# Substitutions in a minibinder against inorganic pyrophosphatase

The target is a bacterial inorganic pyrophosphatase.

Target sequence: MNPWHDLSPGEKAPEVVTALIEIPAGSKTKFELDKVSGLLKVDRVLYSSVHYPANYGFIPRTYCGDHDPLDILVLGQAQVYPLSIMRARPVGCMRMLDQGEMDDKVIAVHEDDPEMAHIHSIKDLAPHQLKEIRNFFEIYKGLENKKVEVEGFHDLPETLKIIKEAFDLYKQERTTLLKQSESGHD

Starting binder: MSEEDRRDERELLALQAEIFANRERNRDAYAEYFATGESSPEQKAALAEDQRIQERIGAVVERLDRRHQ

Structure prediction before any mutation:
């Protein structure tokens, strides 16, 4: 199984999507999908003062200009682990400029978390929670000597458009992406 | 990287193979859950096994995190 290709993004996508969690909230260990094998690899351990501010992963069957699946942050109270599968409801996105290139991260809530039921847009999130997310990515990339600037947060309509575009690009490139995985199994 | 780290990474690979095998055997359970958030008794059993494997993954991750504080 390769969760990028083999998991359904959900019948209600893009309004409710499947999220495959790579890195649980509070984790210092960075996992990363190996696109060829479909396995999570330990990439590195973060510095002790730096922890992921939310459950971090990707939406299956998406593809972006940076050649990766579309990233997603999932807010909620459930204890999750690497490879956890969550039903996520997007509420906005964070756009970063990473050395001049756009990098979008969907911000969502855990659909099945009743404490998140009242959150429907980025405006419903606590402002300090958004600041924590922004600060994490700016600090984390700064420690790697990379120029990262969070351009801002965008509301649901723009987010749904970004998700739909990522599904469309994946559909266009699917045959090529599947061949790359098959070649890795020779 | 220590020998303990390599052992943990090998265990993580084995646990990932286990969870993928469970998900493949139970494709219908996962498809229904993602569509509705609801599960039959058979689907609940598959999701419970998934959770047991995930907890084992979590234990390895916690061990790895603790070693590198």
């Amino acid at each position: 199984m390769n969760p990028w290709h083999d998991l359904s993004p959900g019948e209600k996508a893009p309004e409710v999507v499947t999220a495959l969690i790579e890195i649980p909230a509070g984790s210092k260990t960075k996992f990363e999908l190996d696109k060829v094998s479909g396995l999570l690899k330990v990439d590195r351990v973060l510095y002790s003062s730096v922890h992921y501010p939310a459950n971090y992963g990707f939406i299956p069957r998406t593809y972006c200009g940076d050649h990766d699946p579309l990233d997603i942050l999932v807010l909620g109270q459930a204890q999750v682990y690497p490879l956890s599968i969550m039903r996520a409801r997007p509420v906005g996105c964070m756009r970063m400029l990473d050395q001049g290139e756009m990098d979008d991260k969907v911000i969502a809530v855990h659909e099945d978390d009743p404490e998140m039921a009242h959150i429907h847009s980025i405006k419903d999130l606590a402002p300090h929670q958004l600041k924590e997310i922004r600060n994490f990515f700016e600090i984390y990339k700064g420690l790697e000597n990379k120029k990262v600037e969070v351009e801002g947060f965008h509301d649901l309509p723009e987010t749904l458009k970004i998700i739909k575009e990522a599904f469309d690009l994946y559909k266009q490139e699917r045959t090529t992406l599947l061949k790359q995985s098959e070649s890795g199994h020779d | 990287m220590s020998e303990e780290d390599r052992r943990d990474e090998r265990e993580l690979l084995a646990l990932q193979a286990e969870i993928f095998a469970n998900r493949e055997r139970n494709r219908d359970a996962y498809a229904e859950y993602f569509a509705t958030g609801e599960s039959s008794p058979e689907q609940k059993a598959a999701l419970a096994e998934d959770q047991r494997i995930q907890e084992r993954i979590g234990a390895v991750v916690e061990r790895l995190d603790r070693r590198h504080q």

All structures and binding outcomes here are predictions, with no affinity measurements behind them.

## The faces of the two helices

What happens when the binder takes R23T in helix 1 and E55W in helix 2?

The variant is a poorer predicted binder than the starting design, which remains the reference. Binder R23 lies against target M1 and I85 and hydrogen-bonds to the backbone of L83, while binder E55 touches target Y81. The variant cannot be placed reliably on the target. Threonine may be too short, or tryptophan too bulky, but the pair does not separate these possibilities.

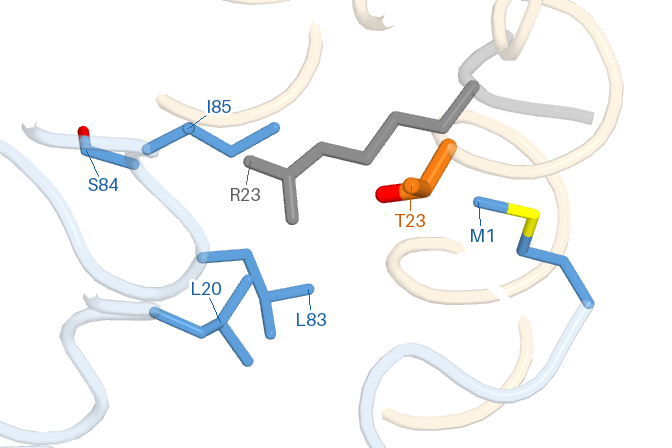
R23T near target M1, L83 and I85, with the old side chain in gray, the new one in orange and target residues in blue. In every panel, a dashed line is a polar contact in that particular model; the text counts only contacts that most of the models share.

How does A35V, late in binder helix 1, compare?

Predicted affinity is essentially unchanged, so the reference stays. Alanine and valine both touch target E11, and extra hydrocarbon probably has little to gain beside a charged residue.

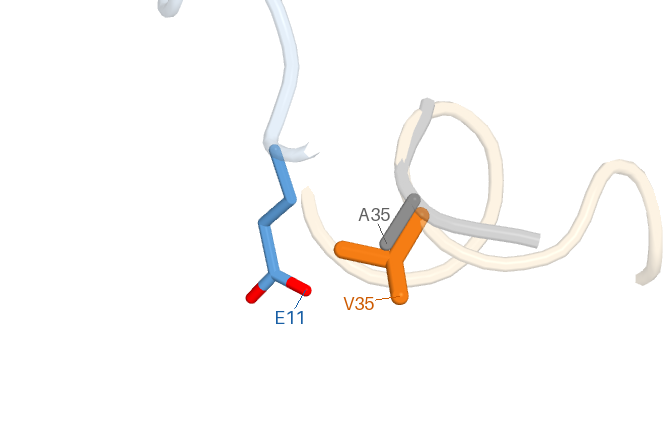
A35V beside target E11.

What follows from putting an aromatic ring on each binder helix, with Q16Y and I57F?

The pair is expected to hurt and is dropped. In the reference, binder Q16 sits against target L39, L40 and L83 and hydrogen-bonds to the L40 backbone, while binder I57 rests on target P82. No dependable bound arrangement emerges for the variant. Either ring could crowd its site, and tyrosine cannot reproduce the geometry of glutamine's amide.

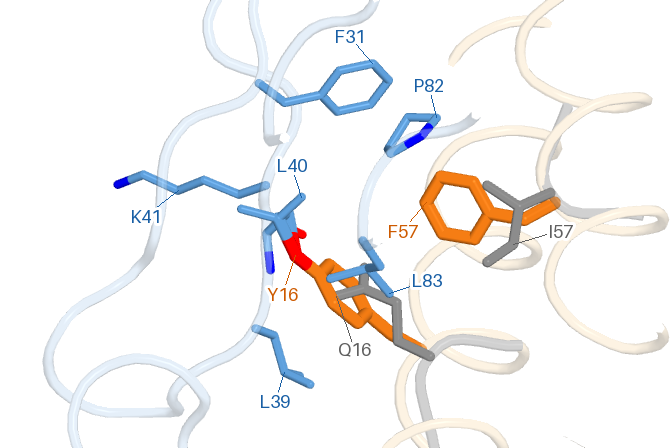
Q16Y and I57F with target L39, L40, P82 and L83.

What does L64Y do toward the end of binder helix 2?

It gives a far better predicted binder, which becomes the reference. Leucine only grazes target T29, whereas tyrosine lies against both T29 and V42. The longer, flatter side chain plausibly covers surface that leucine leaves open. Helix 1 adjusts too: binder Q16 gains a hydrogen bond to the target G38 backbone, binder F20 leaves target G38 and L39, and binder R23 leaves target M1.

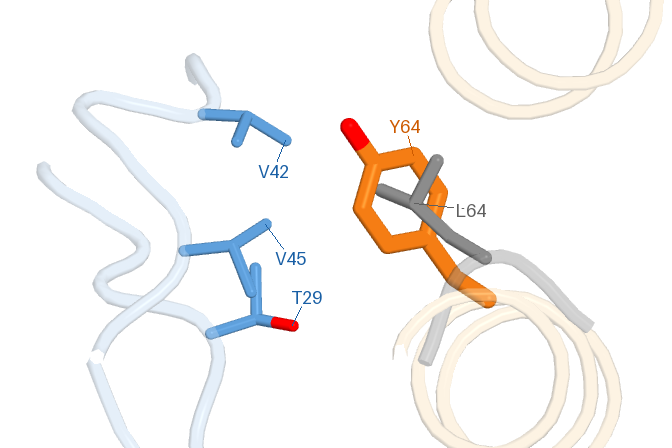
L64Y among target T29, V42 and V45.

## Helix 1 and the connecting loop

How does the binder respond to F34Y, near the end of helix 1?

Predicted affinity stays about level, and phenylalanine is kept. Both rings lie on target I85. The variant adds a hydrogen bond to target R87 involving the backbone, but an extra bond need not be a net gain, perhaps because it replaces one to water.

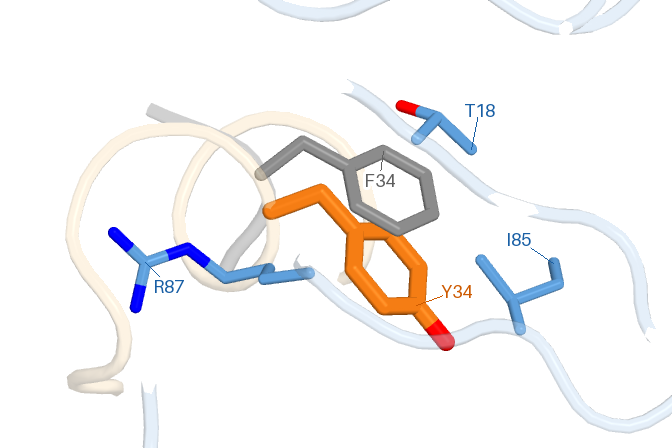
F34Y with target T18, I85 and R87.

What about F20Y in binder helix 1, together with G37V in the loop?

Predicted affinity is lower, and neither is kept. Tyrosine retains phenylalanine's contacts with target M1, P3 and L83, adds G38 and L39, and hydrogen-bonds to the G38 backbone. Binder G37 brushes target R87 and D112, whereas valine makes no lasting contact. Hydrogen bonds from binder Q16 to target G38 and from binder Y33 to target D112 disappear. The hydroxyl may compete with Q16, or valine may distort the loop.

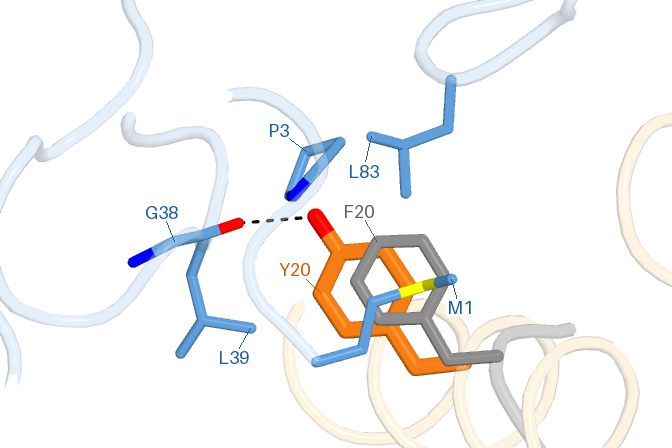
F20Y with target M1, P3, G38, L39 and L83.

What is the effect of removing a binder side chain with F34G?

The variant is a far poorer predicted binder and is set aside. The ring that covers target I85 is gone, and the binder's position on the target becomes uncertain. Glycine offers no side chain for packing and tends to destabilize helices, so both effects may contribute.

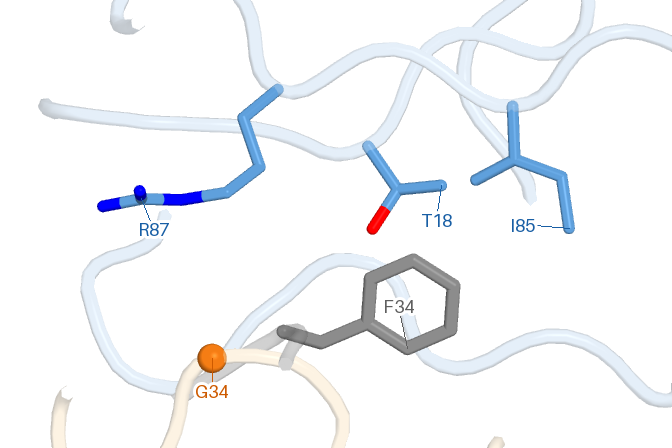
F34G near target T18, I85 and R87.

## Helix 2 and the ends of helix 1

How does G58A, within binder helix 2, fare?

It is expected to hurt greatly, so glycine stays. Binder G58 makes only glancing contact with target Y81, yet with alanine no reliable complex is modelled. Since alanine normally favors a helix, a reasonable inference is that this spot lacks room for even a methyl group.

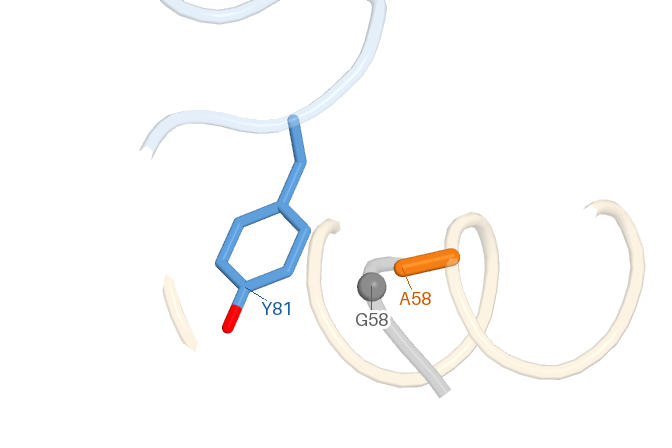
G58A beside target Y81.

What results when A35V is paired with Q69M at the binder's C terminus?

Predicted affinity is much lower, and the reference is unchanged. Binder residue 35 still touches target E11, and methionine, like glutamine, only skims target K28. The contacts do not explain the loss. A35V alone is neutral in the starting design, which casts suspicion on Q69M, although the background now differs.

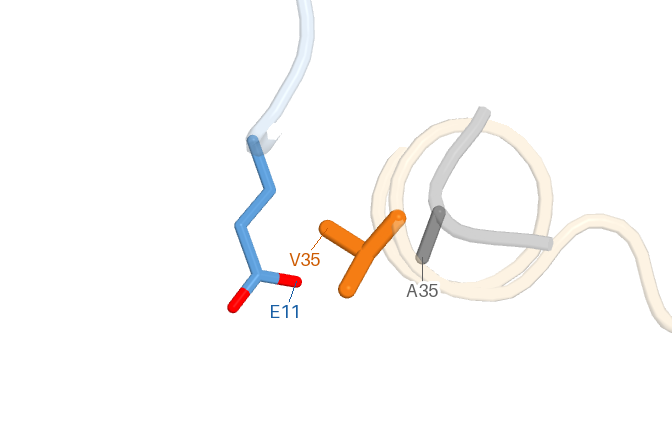
A35V next to target E11.

What do L12A, early in binder helix 1, and D65E, late in helix 2, do together?

They make a much poorer predicted binder and are not adopted. Binder residue 12 lightly touches target F31 and L40 as either leucine or alanine. Glutamate keeps aspartate's hydrogen bond to target T29 and adds bonds to the backbone of K28 and T29. These added bonds give no hint of the decline; leucine may supply bulk that matters more than its light contacts suggest.

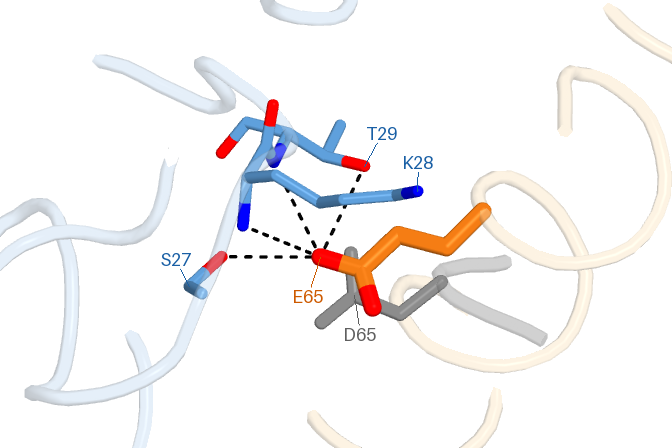
D65E with target S27, K28 and T29.

And if D65E is instead combined with F34L in the binder?

Predicted affinity is far higher, and this variant becomes the reference. Binder residue 34 trades target I85 for T18. Binder E65 hydrogen-bonds to target T29, including its backbone, and lies against T29 and V45, probably thanks to its extra methylene. Binder I19 now meets target L83 and binder F20 regains target G38 and L39, though some other contacts fade.

Neither substitution is tested alone, so the credit is shared. Because E65 is compatible with a large predicted gain, L12A looks the likelier cause of the preceding loss.

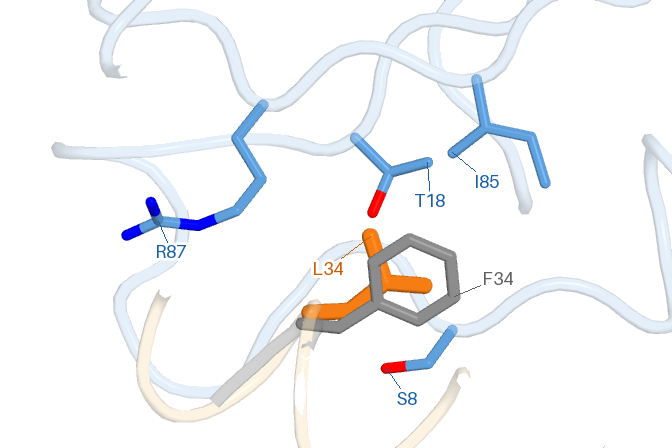
F34L with target T18, I85 and R87.

## The surface around target L83

What does Q16V do in binder helix 1?

It is expected to hurt severely and is rejected. Glutamine touches target L39, L40 and L83 and hydrogen-bonds to the L40 backbone, while valine reaches only L83. Binder Q54 also loses a hydrogen bond to the target P82 backbone. Together with the earlier variant containing Q16Y, this suggests that the site suits a slender side chain with a polar tip.

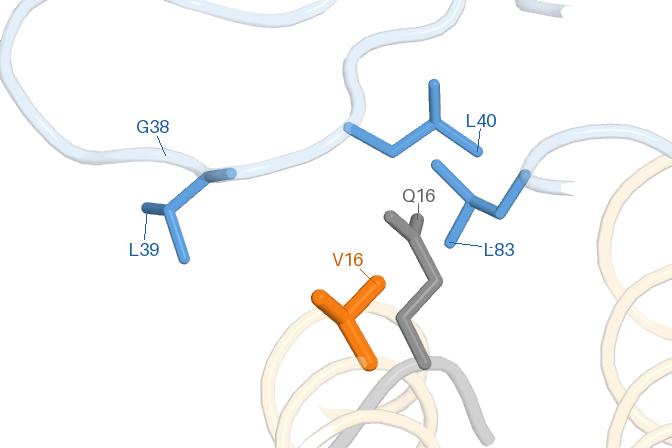
Q16V with target G38, L39, L40 and L83.

How does F20L, a turn farther along the binder helix, compare?

This variant is a better predicted binder and takes over as the reference. Leucine keeps the contacts with target M1, P3, L39 and L83, giving up G38. Binder R23 returns to target M1, while binder Q16 leaves target L39 and binder V61 leaves target T29. A smaller nonpolar group may fit this hydrophobic patch more comfortably, consistent with the lower predicted affinity of the variant containing F20Y.

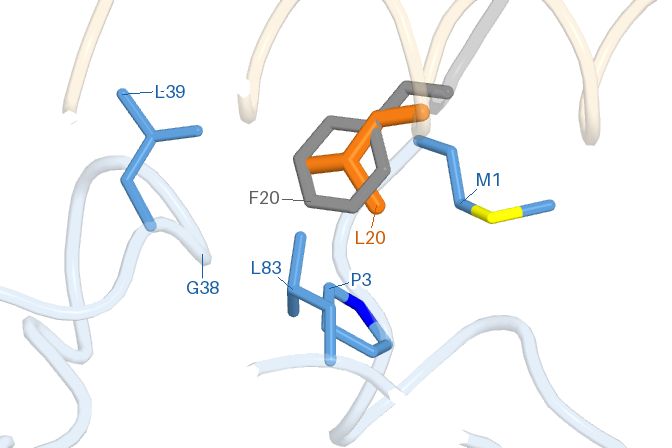
F20L among target M1, P3, G38, L39 and L83.

What comes of A17R in binder helix 1 with Q54L in helix 2?

Predicted affinity is roughly the same, so the reference holds. Arginine lies against target L39, which alanine hardly reaches. Leucine keeps glutamine's contact with target Y81 and touches L83 and S84, but cannot hydrogen-bond to S84. Binder I19 and L20 lose target L83. Target D6 gains a salt bridge with binder R27 but also comes near the like charge of binder E24. Gains and losses may cancel.

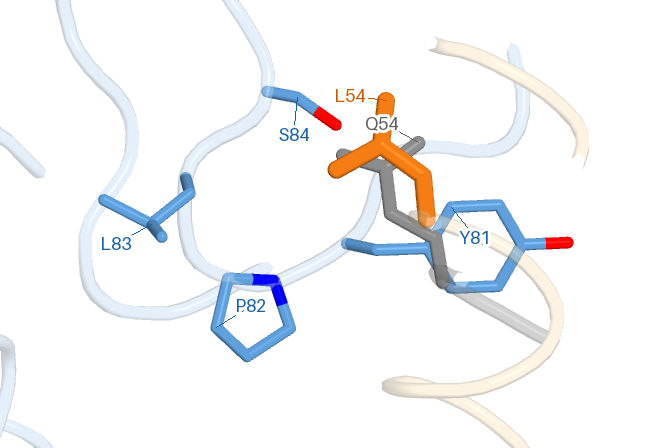
Q54L with target Y81, P82, L83 and S84.

What happens with I19F and R23G, both in binder helix 1?

The variant is a far poorer predicted binder and is discarded. In the reference, binder I19 touches target L83, and binder R23 spans target M1, L83 and I85 while bonding to the L83 backbone. The variant has no trustworthy placement. Both variants that replace R23 share this problem, suggesting that its reach matters, though each carries another substitution.

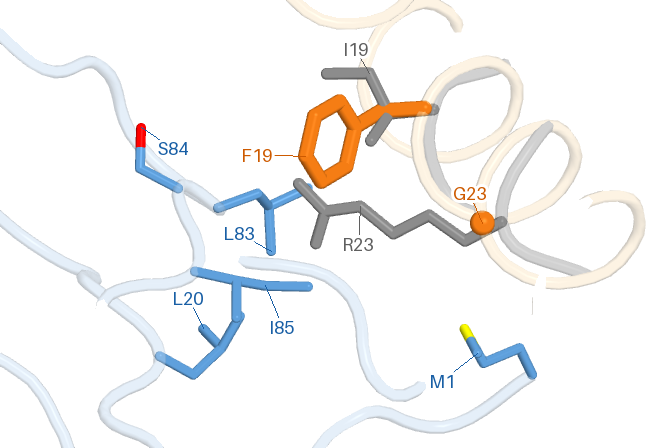
R23G and I19F near target M1, L83 and I85.

## The edges by target Y81 and D112

How do S39R in the binder loop and E55Q in helix 2 affect the design?

They are expected to help, and both enter the reference. Binder S39 has no persistent target contact, while arginine just reaches target D112. Binder residue 55 grazes target Y81 before and after. Such faint contacts explain little. Both substitutions make the binder more positive, which might suit the nearby acidic D112, but neither is isolated.

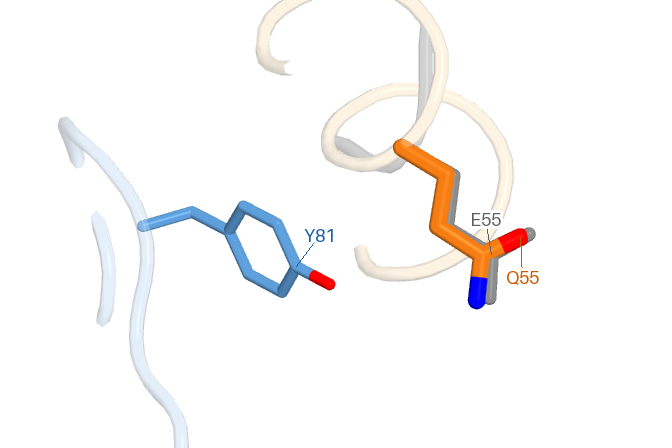
E55Q beside target Y81.

What does Q54L do by itself in this binder?

Predicted affinity is much lower, so glutamine stays. Its amide hydrogen-bonds to target S84 and the P82 backbone, whereas leucine only rests against Y81 and S84. Binder I19 and R23 also lose packing against target L83. The missing hydrogen bonds are a plausible cause. In the earlier neutral pairing, A17R may offset the cost, or the different background may soften it.

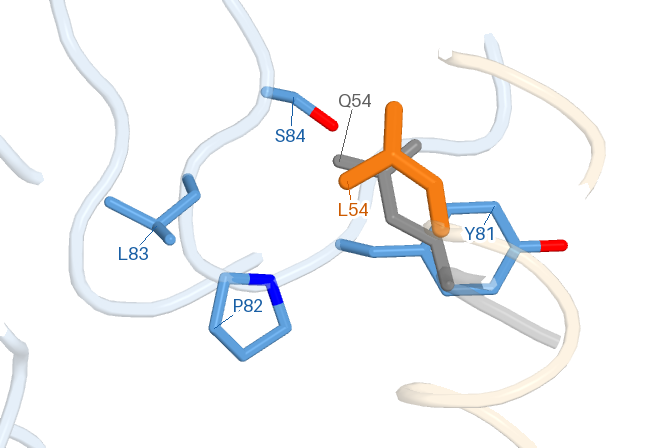
Q54L alongside target Y81, P82, L83 and S84.

## What the target wants from a binder

The best design overall carries F20L, F34L, S39R, E55Q, L64Y and D65E. It is a far better predicted binder than the start, with a confidently modelled interface.

Its sequence: MSEEDRRDERELLALQAEILANRERNRDAYAEYLATGERSPEQKAALAEDQRIQQRIGAVVERYERRHQ

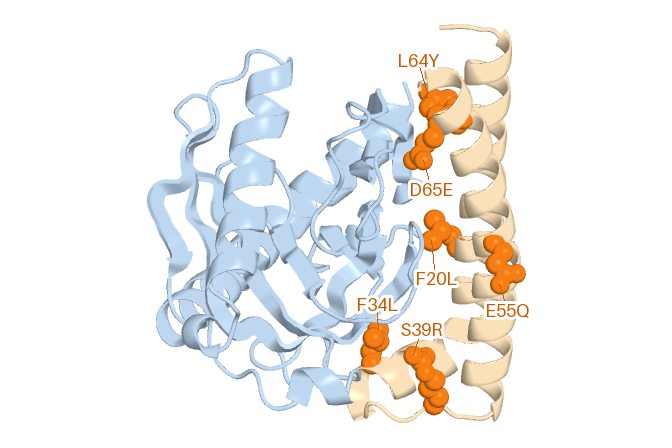
The whole final complex, with the target in pale blue, the binder in pale orange and side chains that differ from the start as orange spheres.

The predictions favor nonpolar packing around target L83, framed by polar side chains that reach the target backbone. Binder I19 and L20 supply the packing, with leucine preferred over phenylalanine at 20. Binder Q16 bonds to target L40, binder Q54 to target P82 and S84, and binder R23 to target L83, although the evidence for R23 comes only from paired substitutions.

Near target T29, V42 and V45, the predictions favor longer reach from the binder: tyrosine at 64 and, less certainly, glutamate at 65. Binder position 34 appears to need a substantial hydrophobic side chain. Leucine there, arginine at 39 and glutamine at 55 are each supported only as part of a pair.

In the binder, the predictions argue against glycine at 34, even a methyl group at 58, and swapping the amides at 16 and 54 for hydrocarbon. Shortening L12 or R23 also looks risky. Additional hydrogen bonds alone do not ensure higher predicted affinity, and a position that scarcely touches the target may still be sensitive to change.